# Editing a nanobody against a Chloroflexota archease domain protein

The nanobody covers a surface of its target, an Archease domain-containing protein from Chloroflexota, that includes a strand, a helix bearing acidic and hydrophobic side chains, and part of another strand, together with adjoining loops. All structures and binding outcomes here are computed, and none has been checked by experiment.

Target sequence: MNGYKEVEHTADIALQVWAEDFYTLLRKAAEGLYALMGVKLATASTLQRLFTLPQGSKETILVDFLTELLFLVEEDGLFLSGFCFDASQDAISVRSTGEKILTLSREIKAVTFHNLHVETTDQGFSTTITFDV

Starting nanobody: QVQLQESGGGLVQAGGSLRLSCAASGNVSSIRQAGWYRQAPGKEREFVASINRKGRTIYADSVKGRFTISRDNAKNTVYLQMNSLKPEDTAVYYCAVKVSTGVRIPFSYLYWGQGTQVTVSS

Predicted structure:
Amino acid sequence: MNGYKEVEHTADIALQVWAEDFYTLLRKAAEGLYALMGVKLATASTLQRLFTLPQGSKETILVDFLTELLFLVEEDGLFLSGFCFDASQDAISVRSTGEKILTLSREIKAVTFHNLHVETTDQGFSTTITFDV
Amino acid sequence: QVQLQESGGGLVQAGGSLRLSCAASGNVSSIRQAGWYRQAPGKEREFVASINRKGRTIYADSVKGRFTISRDNAKNTVYLQMNSLKPEDTAVYYCAVKVSTGVRIPFSYLYWGQGTQVTVSS
């Protein structure tokens, strides 16, 4: 199964995410992040975004991915979906669909490495991600 | 075409300090986001620190409280102040930046420096 949920017991805001494979984990983490932010989309045309992530540990890739999403929210007012990942030895290229954000209900300042571990499970991967608000 | 010039690496005793610099030049109007990564021999490259355009920072747990990332927007330069250095900080340190080129484009590209060696002796 693939999913996410907000974790109720932390002093910070946290998101639990699980998925069958790592790239699906990234997609569910993106969905969870936008849900935490309370994104409402404008009625507008879609556009394409392309960016790269450095190769590294799964934790580093996850943080870099979500940090790019936060950057695009803050700088360009964009919500991303429809992620396609293409890995090479040096980087992961990410292509996505972008839509303009109308409103947010919560600001998230940063993704953190606090107690971040991407665990392998019988059904894929699982992690809990902590954010600064 | 963007060029990154890293400097400030070297050999230092444990407990010492170093300051790394990464200056972006070429077709650059501003640095959108910048970070430092490191790679020790036989290990995967790991995240160290990043800073966004508004000055918000992220640190790996292993360096939090000891390292400080900062930026000088006028010089398109990013710094990593490394204090209380430990032998386990020994690695090649890489600057990575996402830049605005002054031309509106629908993507951002991450540029890497060539790396600078940091060696911390016990």
């Amino acid at each position: 199964m693939n999913g996410y949920k907000e974790v109720e017991h932390t002093a910070d805001i946290a998101l639990q995410v699980w998925a069958e494979d790592f790239y699906t984990l990234l997609r569910k983490a993106a969905e969870g992040l936008y849900a935490l932010m309370g994104v409402k989309l404008a009625t507008a045309s879609t556009l394409q975004r392309l960016f790269t992530l450095p190769q590294g540990s799964k934790e580093t890739i996850l943080v870099d991915f979500l940090t790019e999403l936060l950057f695009l929210v803050e700088e360009d007012g964009l919500f991303l979906s429809g992620f396609c990942f293409d890995a090479s030895q040096d980087a992961i290229s990410v292509r996505s669909t972008g839509e303009k954000i109308l409103t947010l209900s919560r600001e998230i300042k940063a993704v953190t490495f606090h107690n971040l571990h991407v665990e392998t499970t019988d059904q894929g991967f699982s992690t809990t991600i902590t954010f600064d608000v | 075409q963007v060029q990154l010039q890293e400097s400030g690496g070297g050999l230092v005793q444990a407990g010492g300090s170093l300051r790394l610099s990464c200056a972006a030049s070429g077709n650059v109007s501003s640095i959108r986001q910048a970070g430092w990564y490191r790679q020790a021999p036989g290990k995967e490259r790991e995240f160290v620190a990043s800073i966004n355009r508004k000055g918000r920072t992220i640190y790996a747990d292993s360096v939090k409280g000891r390292f400080t990332i900062s930026r000088d927007n006028a010089k398109n330069t990013v710094y990593l102040q490394m204090n209380s250095l430990k032998p386990e900080d020994t690695a090649v340190y890489y600057c990575a930046v996402k830049v605005s080129t002054g031309v509106r484009i629908p993507f951002s590209y991450l540029y890497w420096g060539q790396g600078t060696q940091v060696t911390v002796s016990s």

Residues are numbered sequentially along each chain, without an antibody numbering scheme. Every edit is in the binder, and each mutant is compared with the baseline, the best design so far. The first baseline is the starting nanobody, which cannot be placed reliably on the target.

## 1. Positions 32 and 108

Combining R to F at position 32 in CDR1 with S to V at position 108 in CDR3 gives a mutant predicted to bind worse. Both edits trade polar groups for hydrophobic ones, but neither design has a dependable pose, so contacts cannot explain the loss. The baseline stays.

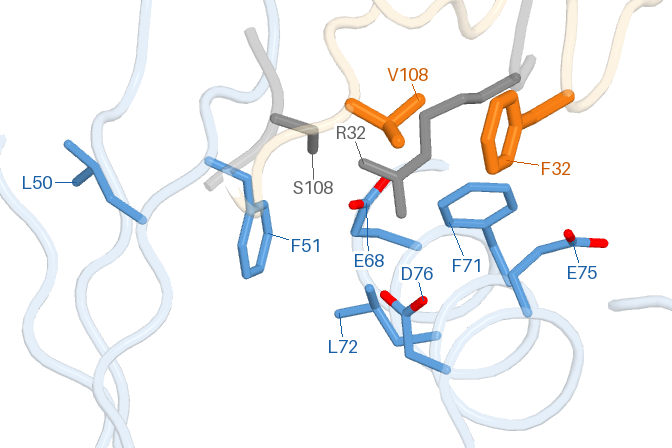
R to F at position 32 and S to V at position 108, with old side chains in gray, new ones in orange and target L50, F51, E68, F71, L72, E75 and D76 in blue. Each close-up shows one of several predicted models, with close polar atoms joined by dashes; a bond that most other predictions lack is treated as absent in the text.

## 2. Position 56

With R to E at position 56 in CDR2, the nanobody is predicted to bind worse. The edit reverses a charge, but the placement is uncertain before and after, so no particular target residue can be blamed. R56 is retained.

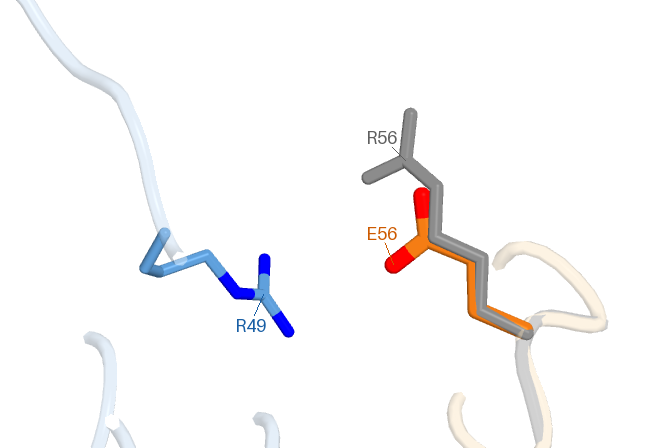
R to E at position 56, with target R49 and the old binder laid onto the new pose.

## 3. Position 56

R to L at position 56 is also predicted to bind worse. This mutant likewise lacks a trustworthy pose. Since both an acidic and a hydrophobic replacement fall short, the positive charge or reach of arginine may be useful, though no contact establishes this. The starting design remains the baseline.

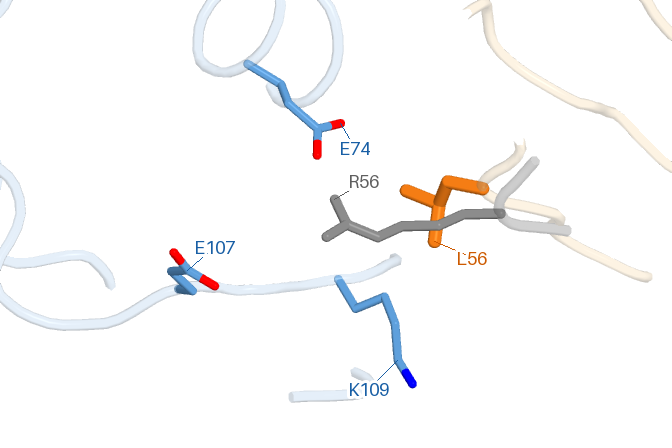
R to L at position 56, shown with target E74, E107 and K109.

## 4. Position 33

The mutant carrying Q to L at position 33 in CDR1 is predicted to bind better. The nanobody now adopts a credible pose, yet L33 has no consistent contact with the target. The benefit may be indirect, with the hydrophobic leucine helping to organize the binder's own loops. This mutant becomes the baseline.

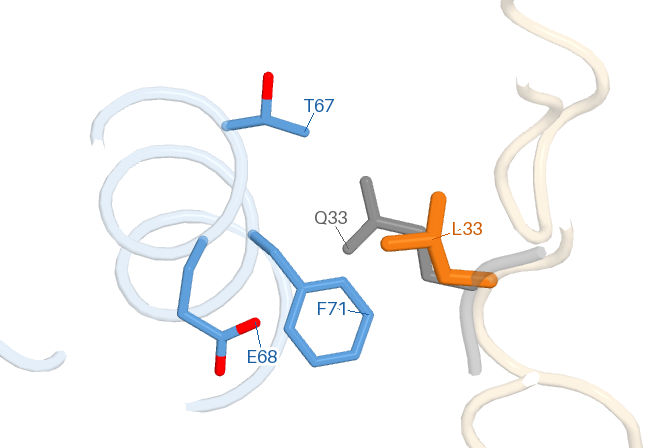
Q to L at position 33, shown with target T67, E68 and F71.

## 5. Position 52

Changing N to T at position 52 in CDR2 leaves the nanobody predicted to bind worse. N52 only grazes target E74, and with threonine the pose becomes uncertain. So faint a contact hardly explains the result, although a side chain branched close to the backbone could disturb the loop. The edit is dropped.

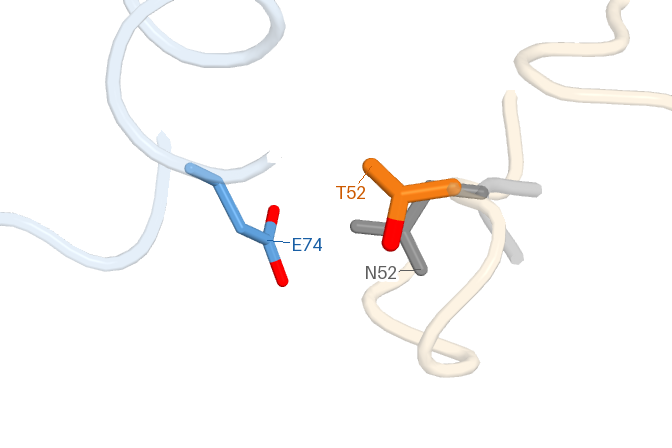
N to T at position 52, shown with target E74.

## 6. Position 105

After I to T at position 105 in CDR3, predicted binding is about the same. I105 brushes target R49, while the smaller, polar threonine finds no steady partner. That marginal contact appears to contribute little, and the baseline keeps isoleucine.

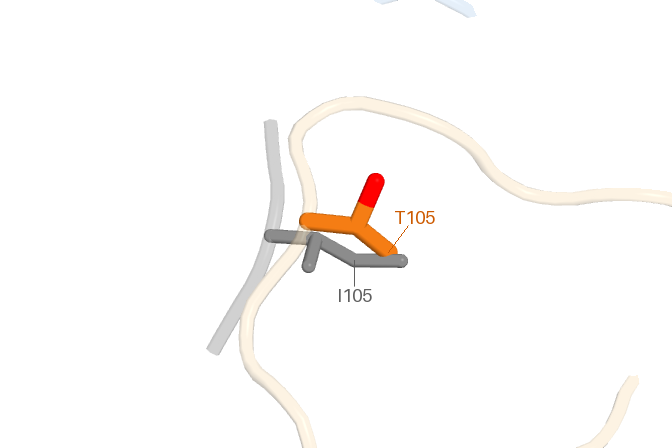
I to T at position 105, with no target residue close enough to be drawn.

## 7. Position 105

The mutant with I to V at position 105 is predicted to bind about as well as the baseline. Valine, a carbon shorter, preserves the light touch on target R49. Together with threonine, it suggests that this position tolerates smaller branched side chains in the current pose. The baseline is unchanged.

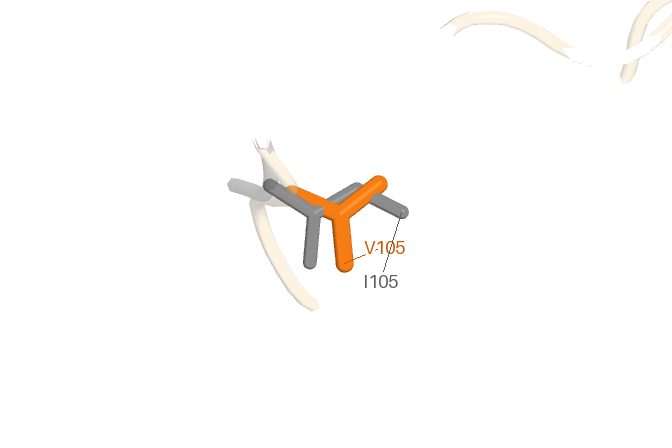
I to V at position 105, with no target residue within drawing distance.

## 8. Positions 32 and 108

R to A at position 32 and S to D at position 108 together yield a nanobody predicted to bind far worse. In the baseline, R32 rests against target F71, and the backbone of S108 hydrogen-bonds to that of target L50. The mutant has no reliable placement. Alanine removes most of the side chain that meets F71, and aspartate may bring negative charge near target E68. Either could matter, and neither is kept.

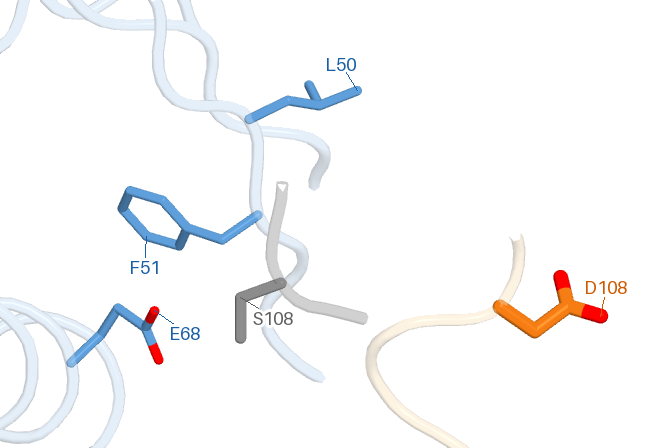
S to D at position 108, with the mutant laid onto the earlier design's pose and target L50, F51 and E68 drawn.

## 9. Position 59

Y to V at position 59 in CDR2 produces a mutant predicted to bind worse. Y59 has only a glancing contact with target F113, but valine leaves the whole pose in doubt. The ring may support the binder's own structure, since its target contact offers little explanation. Tyrosine stays.

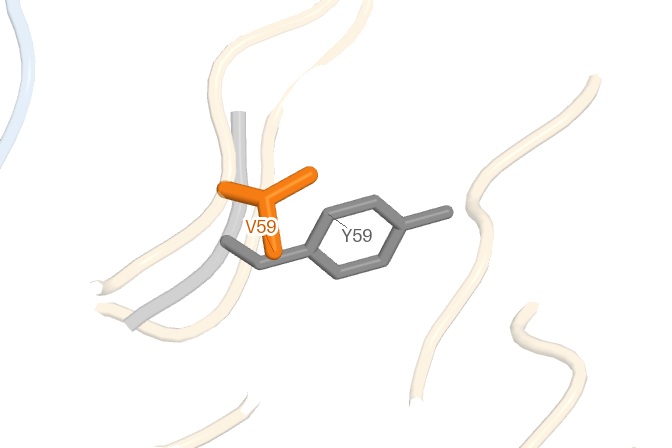
Y to V at position 59, with no target residue near enough to appear.

## 10. Position 32

With R to W at position 32, the nanobody is predicted to bind worse. Arginine lies against target F71, whereas the tryptophan mutant cannot be positioned with confidence. An aromatic neighbor does not guarantee that any ring will fit, and the bulky indole may be hard to accommodate here. The baseline still carries only the edit at position 33.

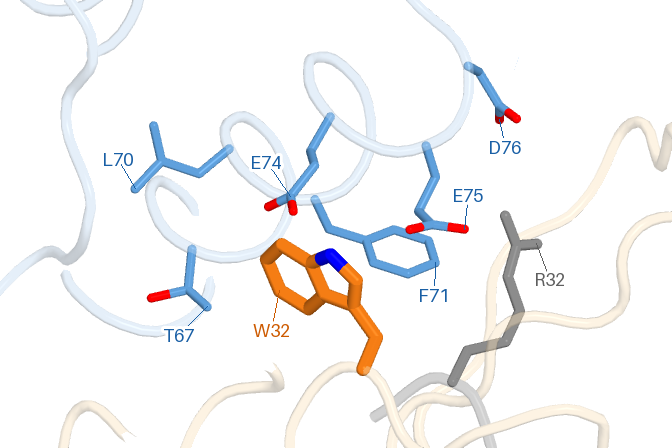
R to W at position 32, shown with target T67, L70, F71, E74, E75 and D76.

## 11. Position 100

The mutant with S to R at position 100 in CDR3 is predicted to bind far better. Serine has no persistent target contact, while arginine reaches across target F71 and forms a salt bridge with target D76. Its long stem and charged tip suit an aromatic patch bordered by an acid, apparently enough to outweigh the nearby positive charge of target R49.

Contacts also shift elsewhere. Binder E44 meets target S57, binder R45 makes a backbone hydrogen bond with the backbone of that same serine, and the backbone of binder L110 bonds to target T52. Binder K54 and I58 lose their packing against target E74 and A110, respectively. The gain may partly reflect this reseating, and R100 joins L33 in the baseline.

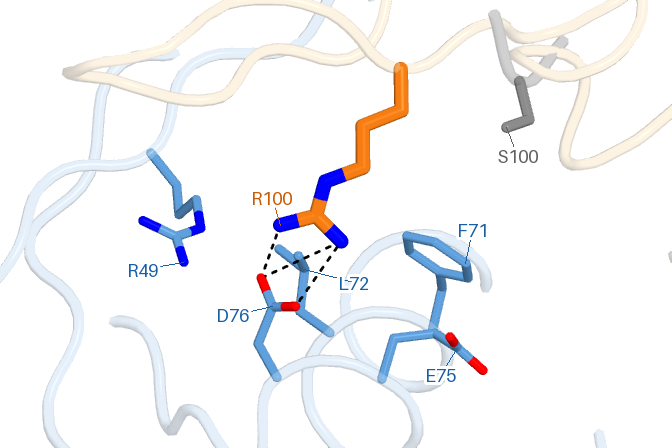
S to R at position 100, with the old binder laid onto the new pose and target R49, F71, L72, E75 and D76 drawn.

## 12. Position 106

P to Y at position 106 in CDR3 gives a nanobody predicted to bind far worse. Proline sits against target R49 and pairs its backbone with that of target L50. Tyrosine keeps these interactions, adds contact with target F71 and L72, and hydrogen-bonds to target E68.

Farther away, binder K54 regains target E74, but the framework loses the packing of Y37 against target T60 and of E44 against target G56 and S57. The larger ring may tilt the binder, or the loop may need the rigidity of proline. Added local contacts can come at a cost to the wider interface, and P106 is retained.

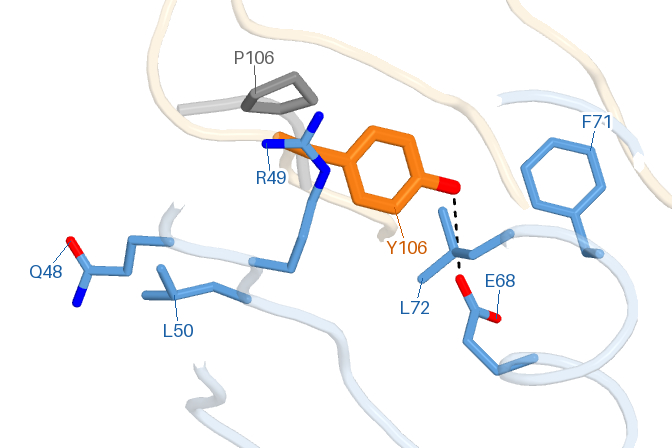
P to Y at position 106, shown with target Q48, R49, L50, E68, F71 and L72.

## 13. Position 108

On changing S to E at position 108, the nanobody is predicted to bind far worse. Serine pairs its backbone with target L50 and T52, touches target F51 and hydrogen-bonds to target E68. Glutamate preserves the pairing and the F51 contact, but presses against E68 without the hydrogen bond and places negative charge near both E68 and D76 of the target. Repulsion is a likely cause.

Binder R32 also loses its salt bridge to target E68, and binder Y37 and E44 lose packing with target T60 and S57. New contacts from binder K54, I58 and D61 to target E74, A110 and F113, respectively, evidently do not compensate. The baseline stands.

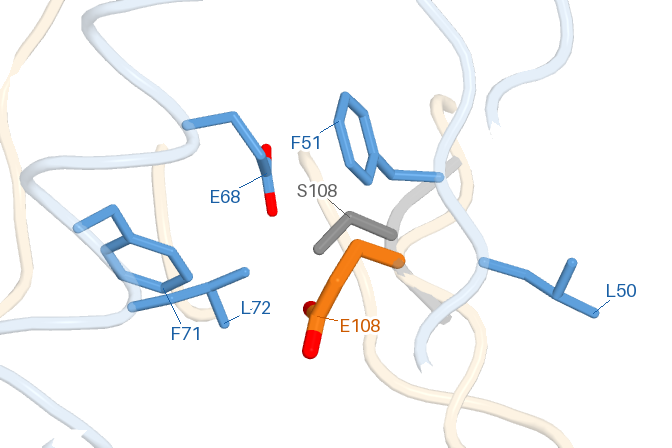
S to E at position 108, shown with target L50, F51, E68, F71 and L72.

## 14. Positions 100 and 106

Pairing R to W at position 100 with P to I at position 106 makes a mutant predicted to bind far worse. In the baseline, R100 engages target F71 and D76, and P106 lies along target R49 and L50. The mutant has no dependable pose. Tryptophan cannot form the salt bridge and isoleucine lacks proline's backbone constraint, but their effects cannot be separated. Both edits are discarded.

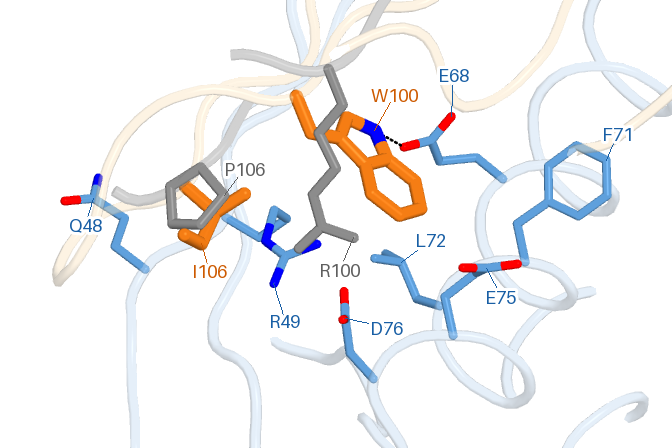
R to W at position 100 and P to I at position 106, shown with target Q48, R49, E68, F71, L72, E75 and D76.

## 15. Positions 59 and 107

With Y to F at position 59 and F to D at position 107 in CDR3, the mutant is predicted to bind far worse. Either ring at position 59 only skims target F113. F107, however, leans on target L50, which aspartate scarcely reaches. Binder R45 loses its backbone bond to target S57, and binder D61 parts from target H114, although binder K54 gains target E74 and binder R100 moves clear of target R49.

Replacing a hydrophobic partner of leucine with a charge seems the likelier cause, but neither edit is tested alone. The baseline is kept.

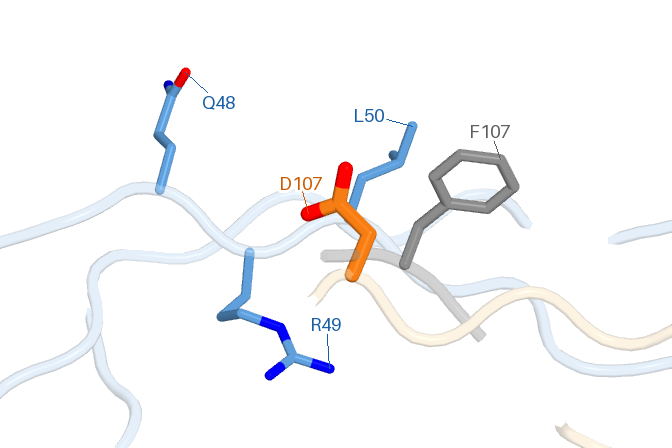
F to D at position 107, shown with target Q48, R49 and L50.

## 16. Positions 32 and 58

R to Y at position 32, together with I to L at position 58 in CDR2, gives a mutant predicted to bind better. R32 forms a salt bridge with target E68 and contacts target F71. Tyrosine lies against both and hydrogen-bonds to E68, so its ring and hydroxyl plausibly suit this mixed patch. Leucine at position 58 meets target F113, as isoleucine does. The gain belongs to the pair, and both edits enter the baseline.

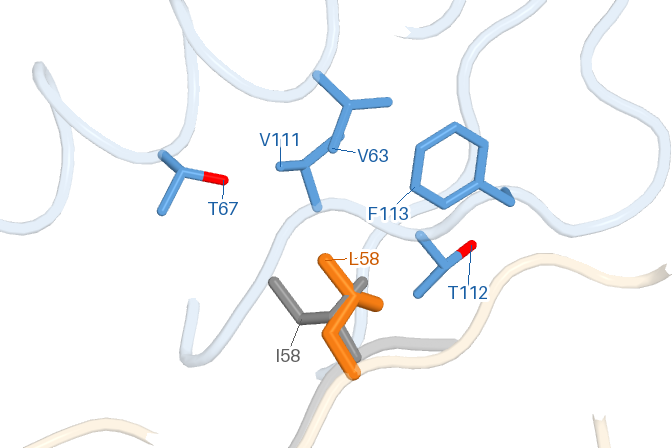
I to L at position 58, shown with target V63, T67, V111, T112 and F113.

## The resulting design

Mutant 16 is the best design overall. It carries R to Y at position 32, Q to L at position 33, I to L at position 58 and S to R at position 100. It has a confidently modeled interface and is predicted to bind far better than the starting nanobody.

Final sequence: QVQLQESGGGLVQAGGSLRLSCAASGNVSSIYLAGWYRQAPGKEREFVASINRKGRTLYADSVKGRFTISRDNAKNTVYLQMNSLKPEDTAVYYCAVKVRTGVRIPFSYLYWGQGTQVTVSS

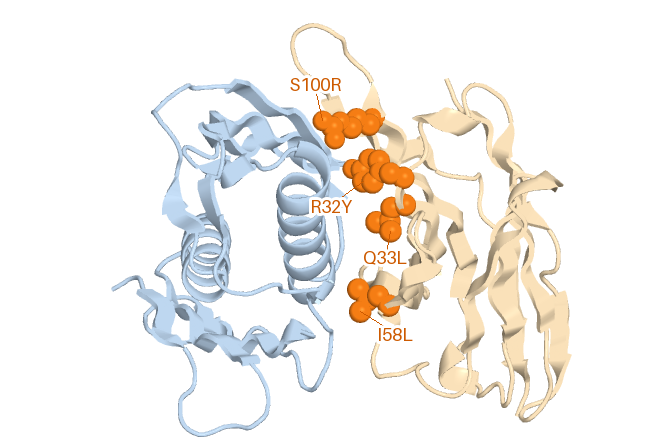
The whole final complex, with the target in pale blue, the binder in pale orange and side chains that differ from the start as orange spheres.

## What this target wants from a binder

The predictions favor a CDR3 that runs along the target strand, with backbone hydrogen bonds from binder P106, S108 and L110 to the stretch from target L50 to T52. The preferred design keeps proline at 106, a hydrophobic ring at 107 against target L50, and a small hydrogen-bonding side chain at 108 beside target E68.

On the target helix, they favor side chains that combine nonpolar surface with a partner for an acid. Binder R100, the clearest single gain, covers target F71 and pairs with target D76, while binder Y32 spans target F71 and E68. The unedited binder K98 forms salt bridges with target D64 and E68, and binder K54 with target E74.

Around this core, hydrophobic binder F47 and L58 meet target F113, and framework Y37, E44, R45 and W112 hold the target region from P54 to D64. Leucine is favored at binder position 33 despite having no steady target contact.

The predictions argue against an acid at binder position 108, tyrosine at 106 and tryptophan at 32, and less certainly against an acid at 107. They also favor keeping binder N52, R56 and Y59 over the replacements tried, and avoiding edits that add local contacts while loosening those of the framework.